The starting design is a 70-residue minibinder that rests its β-sheet against the target, a SUKH-4 immunity protein of a toxin-antitoxin system from an unclassified Streptomyces. All structures and changes in binding reported here are predicted, and none is measured.

Target sequence: MHALFEDPGLRRVSLGEYPLWDEALALLNRDVAATLPEQGPLRLVAQPSYEAGEPEYVYVALASGEWHGGHLYPKAAEDLAHALAIVADAAQDTVTECLWQAWPLCVEHNLGVHAHEVQGQLSWWCAGERARFGPAHTLGAAHILAAVGALGTL

Starting design: VRISAYGDPPLDPDDDADEFLDLLGLDADDDYTATITYRREDGRRRAFVRVEYEDEDGNEIVERQVIELE

Structure prediction before any mutation:
């Protein structure tokens, strides 16, 4: 898939402009490399606000520049765990809508997973038989696949 | 359960609620919000299902799945 990354209003965000989001993306991009090897790394893109003096709108995008969903608030999260959850949610919306697949996928249950914080660590959580959608006879307990950033160690 | 369907659904949830829920594997009795988007792309018809709910600890959970349709 080739997106129109050269949109005049779309800016490529450089590393270091948003250090906390860069750190969150670095973890997510380990998982992208392990699970979506044909995709390049996720990145940040931005569009200027039409309101004078307002911050730009920043999005999580595919390497092509294509994205889906809402923007990240520059000061909405004050710690890495919260920021990672927000960036992971945006990344999942972008991947799901742009690539037409749930990501990450629990192959044991064939279910999309959710970034879930347990004891201060964000991990990919599969609902298993507790899933709210899917076949009613889905078998197997809910479980952690891996910490975010660690899917390649499976 | 609250359901929003967009695009070109094969069944109308207002007319065929039980079949609509069964097609997507959703349970009407659970407390969740589902957003379903139907799209046709490259000759394939698919449904994007995004389900939001709170787990037993009060955490907000989002489940996402893409279902291939005929």
């Amino acid at each position: 898939m080739h997106a129109l990354f050269e949109d005049p209003g779309l800016r490529r965000v450089s590393l270091g402009e948003y250090p906390l989001w860069d750190e969150a993306l670095a973890l997510l991009n380990r998982d992208v490399a392990a699970t979506l090897p044909e995709q390049g790394p996720l990145r940040l893109v931005a569009q200027p606000s039409y309101e004078a003096g307002e911050p730009e709108y920043v999005y999580v995008a595919l390497a092509s520049g294509e994205w889906h969903g809402g923007h990240l608030y520059p000061k909405a999260a004050e710690d890495l765990a919260h920021a990672l959850a927000i960036v992971a949610d945006a990344a999942q919306d972008t991947v799901t809508e742009c690539l037409w697949q749930a990501w990450p996928l629990c192959v044991e249950h064939n279910l999309g997973v959710h970034a879930h914080e347990v004891q201060g660590q964000l991990s990919w959580w599969c609902a298993g038989e507790r899933a709210r959608f899917g076949p009613a006879h889905t078998l197997g307990a809910a479980h952690i696949l891996a910490a975010v950033g660690a899917l390649g160690t499976l | 359960v609250r359901i929003s369907a967009y695009g070109d659904p094969p069944l109308d949830p207002d007319d065929d609620a039980d079949e609509f829920l069964d097609l997507l594997g959703l349970d009407a009795d659970d407390d969740y919000t589902a957003t379903i988007t139907y799209r046709r792309e490259d000759g394939r018809r698919r449904a994007f299902v995004r389900v939001e709910y709170e787990d037993e600890d009060g955490n907000e959970i989002v489940e996402r799945q893409v279902i291939e349709l005929e």

The binder's fourth strand makes backbone hydrogen bonds to target His114. On that strand, Arg64 forms salt bridges with target Asp89 and Asp93 and hydrogen bonds to target Gln92. Binder Arg50 pairs with the same aspartates, and binder Arg39 with target Glu97. Binder Arg39, Glu41, Arg46, Phe48 and Val66 gather around target Trp100, while another part of the binder leans on target Arg132 and Phe133. This design is the first reference, meaning the best so far, on which each trial is built and against which it is judged.

Trial 1 mutates Arg46 to Tyr, on the third strand. The arginine lies against target Trp100 and hydrogen bonds to its backbone. The variant ranks higher and becomes the reference. Tyr46 keeps the packing without the hydrogen bond, and the binder shifts, losing some contact with target Phe133 and the salt bridge from its Arg50 to target Asp89. An aromatic ring may be a better partner for the indole than a flexible arginine.

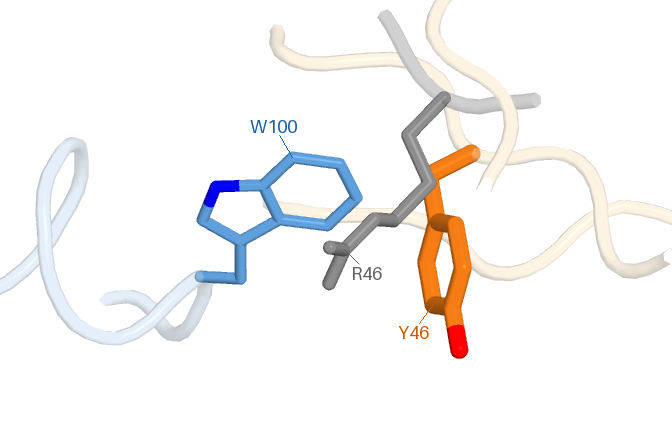
Arg46 to Tyr beside target Trp100, with the old side chain in gray, the new one in orange and target residues in blue. Here and below, any dashes link polar atoms that lie close in one sampled model; a bond that most other predictions lack is treated as absent in the text.

Trial 2 changes Glu41 to Arg on the second strand, where the glutamate rests on target Trp100. Predicted affinity rises, and the mutation is kept. Arg41 rests on the same tryptophan, while binder Ile61 and Glu63 gain contact with target Trp125 and Ala127, respectively. A positive charge plausibly suits this acidic face of the target, although Arg41 forms no salt bridge of its own.

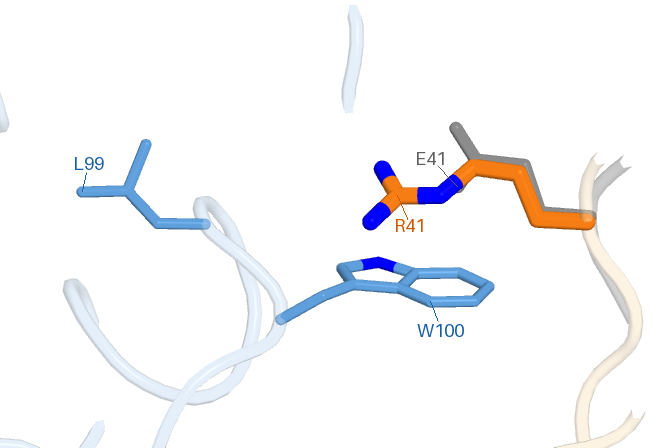
Glu41 to Arg near target Leu99 and Trp100, with the old binder laid onto the new pose.

Trial 3 takes Gly25 to Tyr, in a loop that only grazes target Arg130. Predicted binding is far weaker, so the glycine stays. The model cannot place the variant with confidence, which leaves no contacts to interpret. The loop may need the backbone freedom of glycine, or it may lack room for a ring.

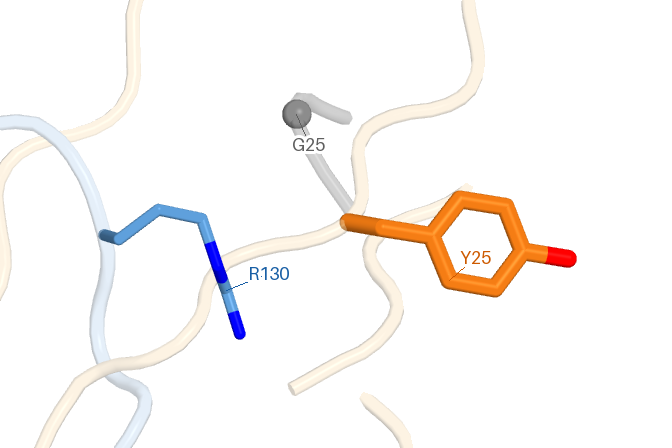
Gly25 to Tyr near target Arg130, with the variant laid onto the reference pose.

Trial 4 mutates Asp30 to Ser, at a loop position in light contact with target Arg132. The ranking is about the same, and the reference is retained. Ser30 has no steady partner, while binder Leu24 and Gln65 pick up contact with target Phe133. The aspartate's charge appears to contribute little in this pose.

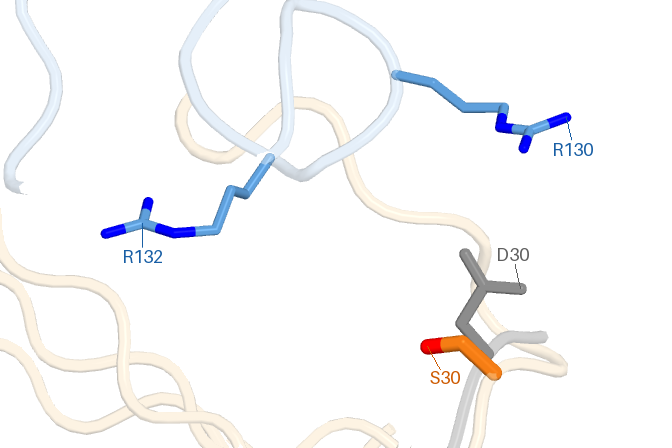
Asp30 to Ser, with target Arg130 and Arg132.

Trial 5 combines Arg39 to Val, Arg40 to Lys and Glu63 to Lys. On the second strand, Arg39 pairs with target Glu97 and lies on target Trp100, which Arg40 just brushes. Glu63, on the fourth, sits against target Leu111 and Ala127. The variant ranks far lower and is dropped. No reliable pose emerges. Valine cannot replace the salt bridge of Arg39, which is a likely cost, but the charge reversal at position 63 could also matter.

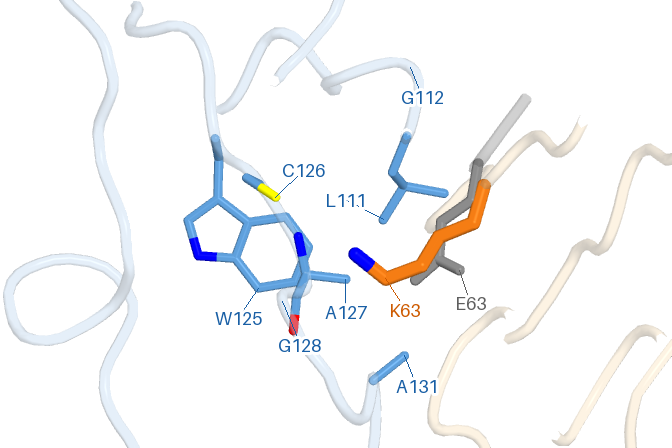
Glu63 to Lys near target Leu111, Trp125 and Ala127, with the variant laid onto the reference pose.

Trial 6 changes Arg39 to Tyr, Tyr46 to Trp, Glu56 to Asp and Arg64 to Tyr. Between them, the arginines engage target Asp89, Gln92, Asp93 and Glu97. Tyr46 joins Arg39 on target Trp100, and the loop residue Glu56 skims target Phe133, Gly134 and His137. By the model, this variant is much less likely to bind, and the reference stands. Its placement is uncertain. Removing both positive charges from the acidic helix is the most plausible cause, though no mutation is isolated.

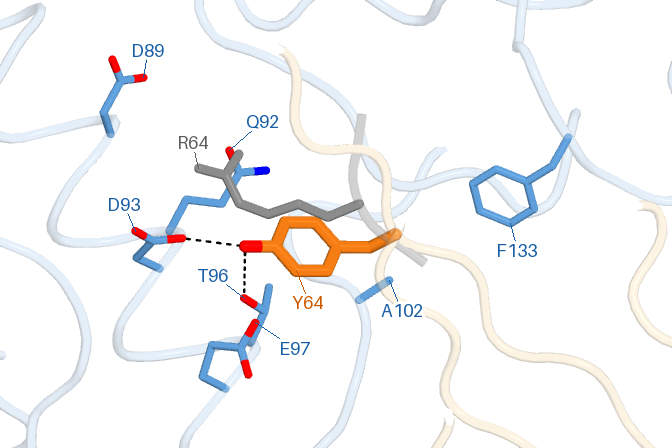
Arg64 to Tyr, with target Asp89, Gln92, Asp93 and their neighbors.

Trial 7 brings together Leu11 to Ser, Phe20 to Tyr, Asp22 to Ser and Asn59 to Asp. Leu11, in a loop, and Phe20 and Asp22, in the binder's helix, have no steady target contact. Asn59, on the fourth strand, packs and hydrogen bonds with target His116. The set is predicted to strengthen binding, and all four mutations are carried forward. In a shifted pose, Tyr20 lightly meets target Leu111, Asp59 only grazes His116, and binder Tyr53 gains a hydrogen bond to target Arg130. Binder Glu63 loses its packing on target Ala127, and Arg64 its backbone bond to target Gly112. These mixed changes do not clearly explain the gain.

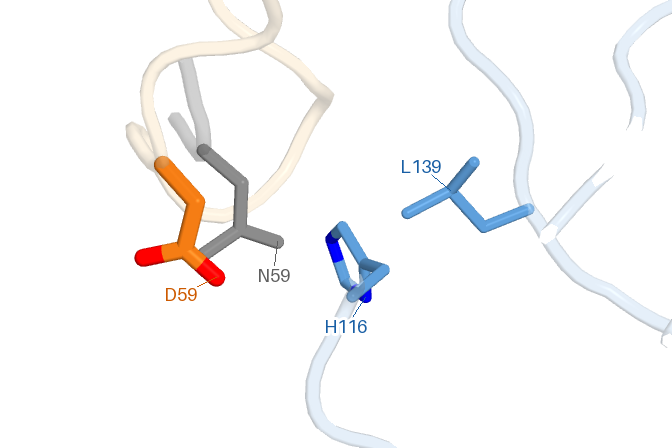
Asn59 to Asp, with target His116 and Leu139.

Trial 8 mutates Phe48 to Asp, Ile61 to Ser and Val66 to Leu. From the third strand, Phe48 covers target Thr96, Glu97 and Trp100. From the fourth, Ile61 touches target His114 and Val66 touches target Trp100 and Gln101. Predicted affinity falls sharply, and nothing is kept. Asp48 sits close to the like charge of Glu97, Ser61 hydrogen bonds to target Asp89, and Leu66 adds contact with Thr96. The binder moves, with its Arg64 trading Asp89 for Glu97. Replacing an aromatic cover with a repelling carboxylate probably contributes, although the other mutations may share the cost.

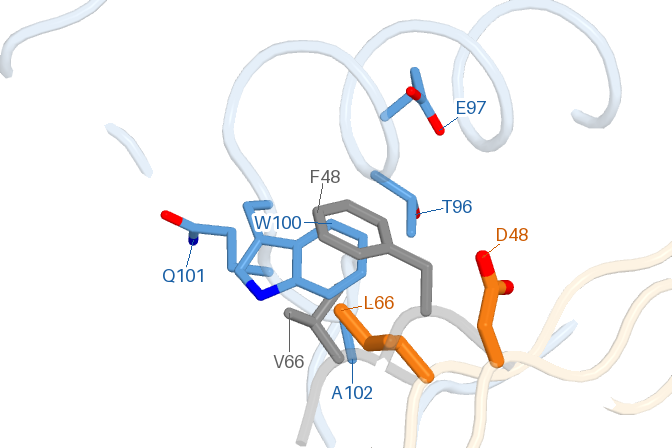
Val66 to Leu and Phe48 to Asp, with target Thr96, Glu97, Trp100 and Gln101.

Trial 9 tests Tyr46 to Ala, Phe48 to Tyr, Glu56 to His and Glu63 to Asp. Both aromatic residues lie on target Trp100. Glu56 brushes target His137 and Thr138, and Glu63 sits loosely near target His114 and Ala127. This combination ranks far lower and is set aside. Ala46 still touches Trp100, Tyr48 keeps the phenylalanine's partners, and His56 has none. Asp63 bonds to target His114 and Arg132 in a shifted pose that separates binder Tyr53 from target Arg130. The contacts offer no clear cause, though alanine presumably covers much less of the tryptophan than tyrosine does.

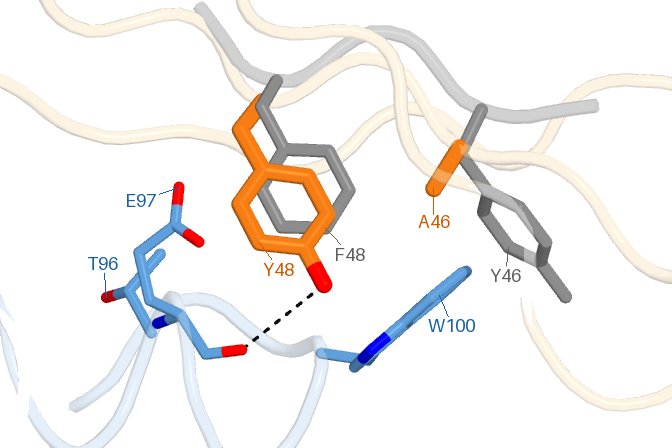
Phe48 to Tyr and Tyr46 to Ala, with target Thr96, Glu97 and Trp100.

Trial 10 changes Arg39 to Gln, Phe48 to Tyr, Val62 to Ala and Val66 to Ile. Arg39, Phe48 and Val66 all border target Trp100, with Arg39 also bridging to target Glu97, while the backbone of Val62 bonds to target His114. Predicted binding is much weaker, leaving the reference in place. The model finds no dependable pose. Neutral glutamine gives up the salt bridge, and the larger residues at 48 and 66 might crowd the site, but these effects cannot be separated.

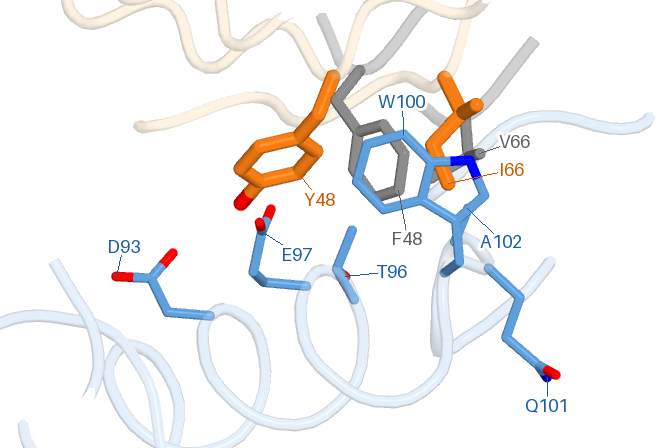
Val66 to Ile and Phe48 to Tyr, with target Thr96, Glu97, Trp100 and Gln101.

Trial 11 mutates Arg64 to Val. The arginine pairs with target Asp89 and Asp93, hydrogen bonds to target Gln92 and the Asp89 backbone, and lies along Gln92 and target Thr96. The mutation is predicted to weaken binding greatly and is rejected. Val64 makes only glancing contacts. Binder Arg50 also loses its salt bridge to Asp93, and binder Ile61 comes off target His114. This single change shows that the prediction depends on Arg64, probably because a short, nonpolar side chain can neither reach nor complement the acidic helix.

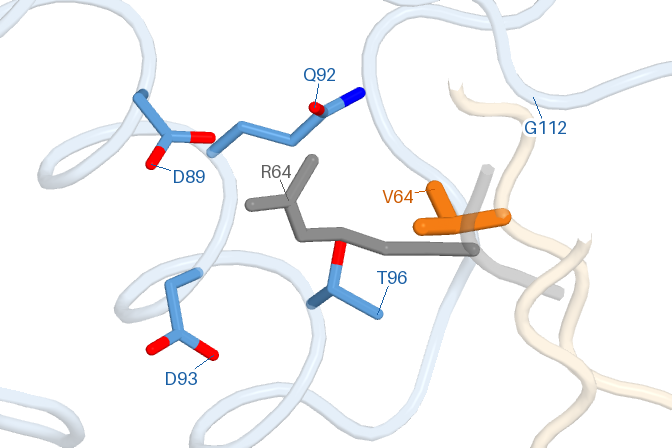
Arg64 to Val, with target Asp89, Gln92, Asp93, Thr96 and Gly112.

Trial 12 combines Leu26 to Asn, Arg41 to Glu, Tyr46 to Arg and Glu56 to Asp. Arg41 and Tyr46 rest on target Trp100. In the loops, Leu26 grazes target Arg130 and Ala136, and Glu56 grazes target His137 and Thr138. Predicted affinity falls steeply, so the reference holds. Arg46 regains its packing and hydrogen bond with Trp100, but the other new residues have no steady contact, and the binder shifts onto target Phe133 and Pro135. The loss is consistent with undoing the gains of trials 1 and 2, though the loop mutations may add to it.

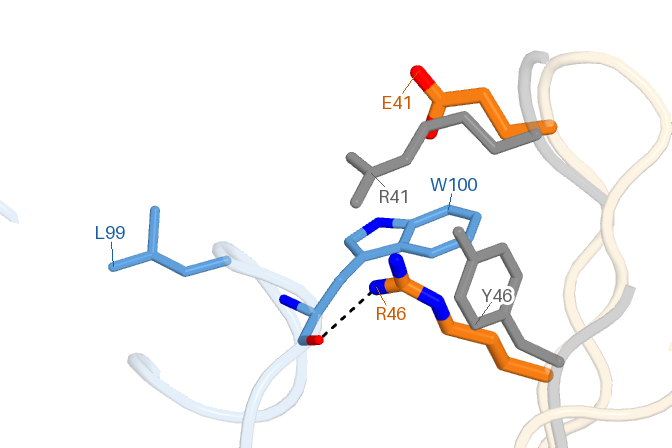
Tyr46 to Arg and Arg41 to Glu, with target Leu99 and Trp100.

Trial 13 takes Leu24 to Ile, Ala28 to Asp and Arg45 to Thr. Leu24, in the helix, makes a backbone hydrogen bond to target Arg130, and the other two have no lasting target contact. The variant ranks higher and becomes the reference. Ile24 keeps that bond and settles against target Leu111 and Ala127, while binder Glu63 now packs and hydrogen bonds with target His114. Asp28 and Thr45 remain without partners. Added hydrophobic packing is a reasonable explanation, but Ile24 is not tested alone.

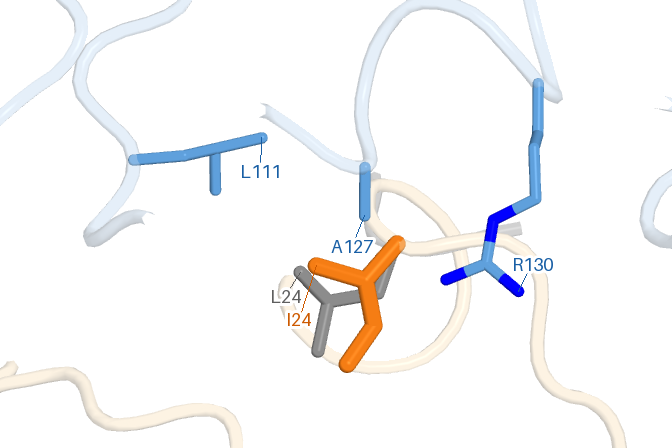
Leu24 to Ile, with target Leu111, Ala127 and Arg130.

Trial 14 mutates Arg41 to Val, Phe48 to Pro and Arg64 to Asn. The first two contact target Trp100, with Phe48 also covering target Thr96 and Glu97, and Arg64 holds target Asp89, Gln92 and Asp93. The model makes this variant far less likely to bind, and it is discarded. It has no trustworthy pose. Losing Arg64 could be enough, judging by trial 11, and proline probably disturbs the third strand as well as removing an aromatic ring.

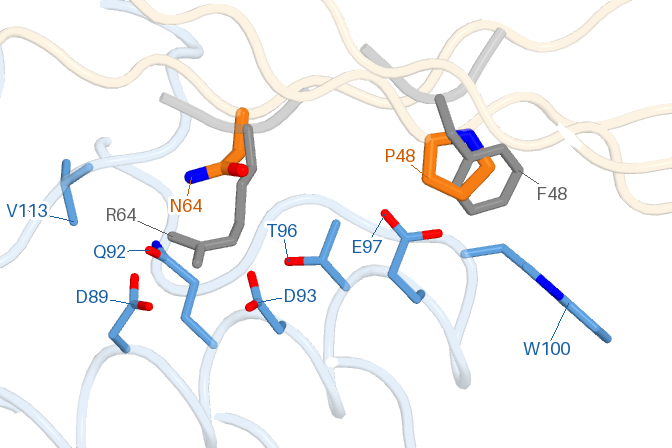
Arg64 to Asn and Phe48 to Pro, with target Asp89, Gln92, Asp93, Glu97 and Trp100.

Trial 15 changes Val1 to Pro, Ala17 to Ile and Asp30 to Ser. The terminal Val1 and the helical Ala17 have no steady target contact, while Asp30 now packs and hydrogen bonds with target His137. Predicted binding is stronger, and all three mutations are kept. None of the new residues holds a target contact, so the interface does not explain the gain. Asp30 to Ser alone is neutral on the earlier reference in trial 4, which suggests a role for the other mutations or the changed background.

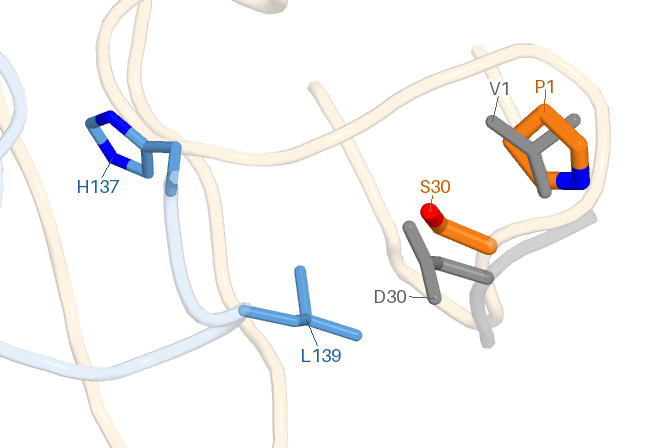
Asp30 to Ser and Val1 to Pro, with target His137 and Leu139.

Trial 16 tests Thr35 to Ile, Asp59 to Asn and Glu63 to Leu. Thr35, on the second strand, has no steady partner. Asp59 lies on target His116, and Glu63 packs and hydrogen bonds with target His114. Predicted affinity is essentially unchanged, and the mutations are not adopted. Ile35 stays out of contact, Asn59 still meets His116, and Leu63 rests on target Val113 and His114. Binder Glu60 and Val62 gain backbone hydrogen bonds to His114, which may offset the lost side-chain bond.

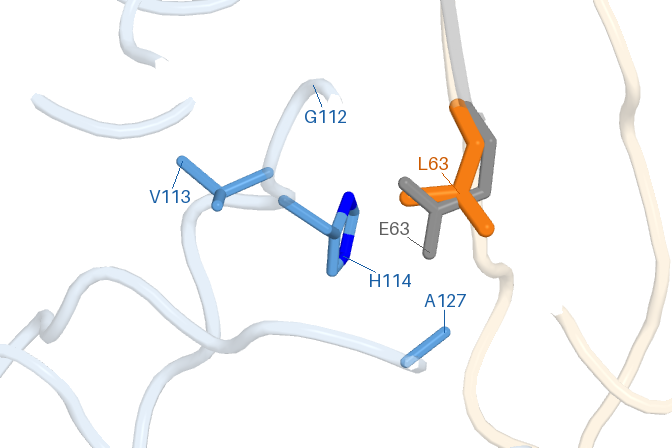
Glu63 to Leu, with target Gly112, Val113, His114 and Ala127.

Trial 17 combines Ile24 to Ser, Ser30 to Val, Arg39 to Tyr and Val62 to Asn. Ile24 sits on target Leu111 and Ala127, and Arg39 engages target Glu97 and Trp100. Val62 brushes target Asp89 and His114, and Ser30 has no partner. The variant ranks far lower and is dropped. The model cannot settle on a pose. Losing both a salt bridge and hydrophobic packing is a plausible reason, with the share of each unknown.

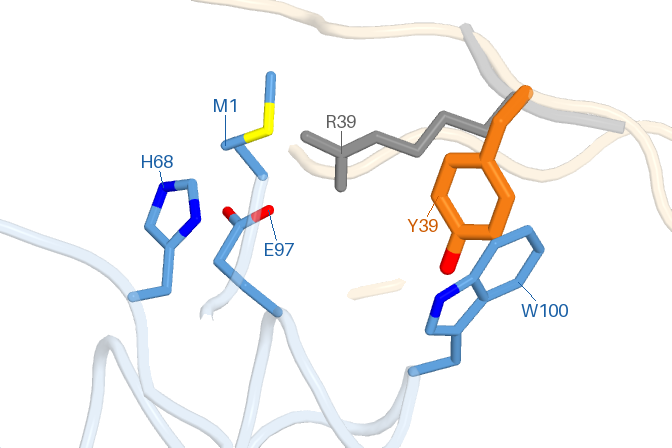
Arg39 to Tyr near target His68, Glu97 and Trp100, with the variant laid onto the reference pose.

The best design is the reference from trial 15, which ranks far higher than the start and has a confidently predicted interface. It carries the mutations of trials 1, 2, 7, 13 and 15.

Final design: PRISAYGDPPSDPDDDIDEYLSLIGLDDDSDYTATITYRRRDGRTYAFVRVEYEDEDGDEIVERQVIELE

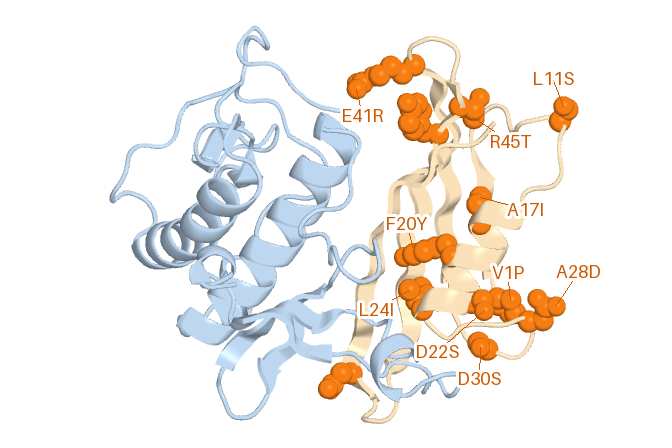
The whole final complex, with the target in pale blue, the binder in pale orange and the side chains that differ from the start as orange spheres.

Against this target, the predictions favor a sheet that presents arginines to the acidic helix. Binder Arg64, facing target Asp89, Gln92 and Asp93, has the most direct support, and binder Arg50 joins it at Asp93. Binder Arg39 pairs with target Glu97, and every variant that replaces it ranks far lower, though always alongside other mutations. Around target Trp100, the predictions favor broad packing from the binder: tyrosine at 46 and arginine at 41, each supported by a single mutation, together with Phe48 and Val66.

On the neighboring surface, the favored design lays its helix residues Tyr20, Leu23 and Ile24 on target Leu111. Its fourth strand sets Ile61 and Glu63 against target His114, and its Gln65 hydrogen bonds to the backbone of target Asn110 and Gly112. Binder positions 30, 59 and 63 appear to allow some variation. The predictions argue against acidic side chains near target Glu97 and Trp100, uncharged replacements for binder Arg39 or Arg64, small residues in place of the rings at 46 and 48, and a bulky ring in place of binder Gly25.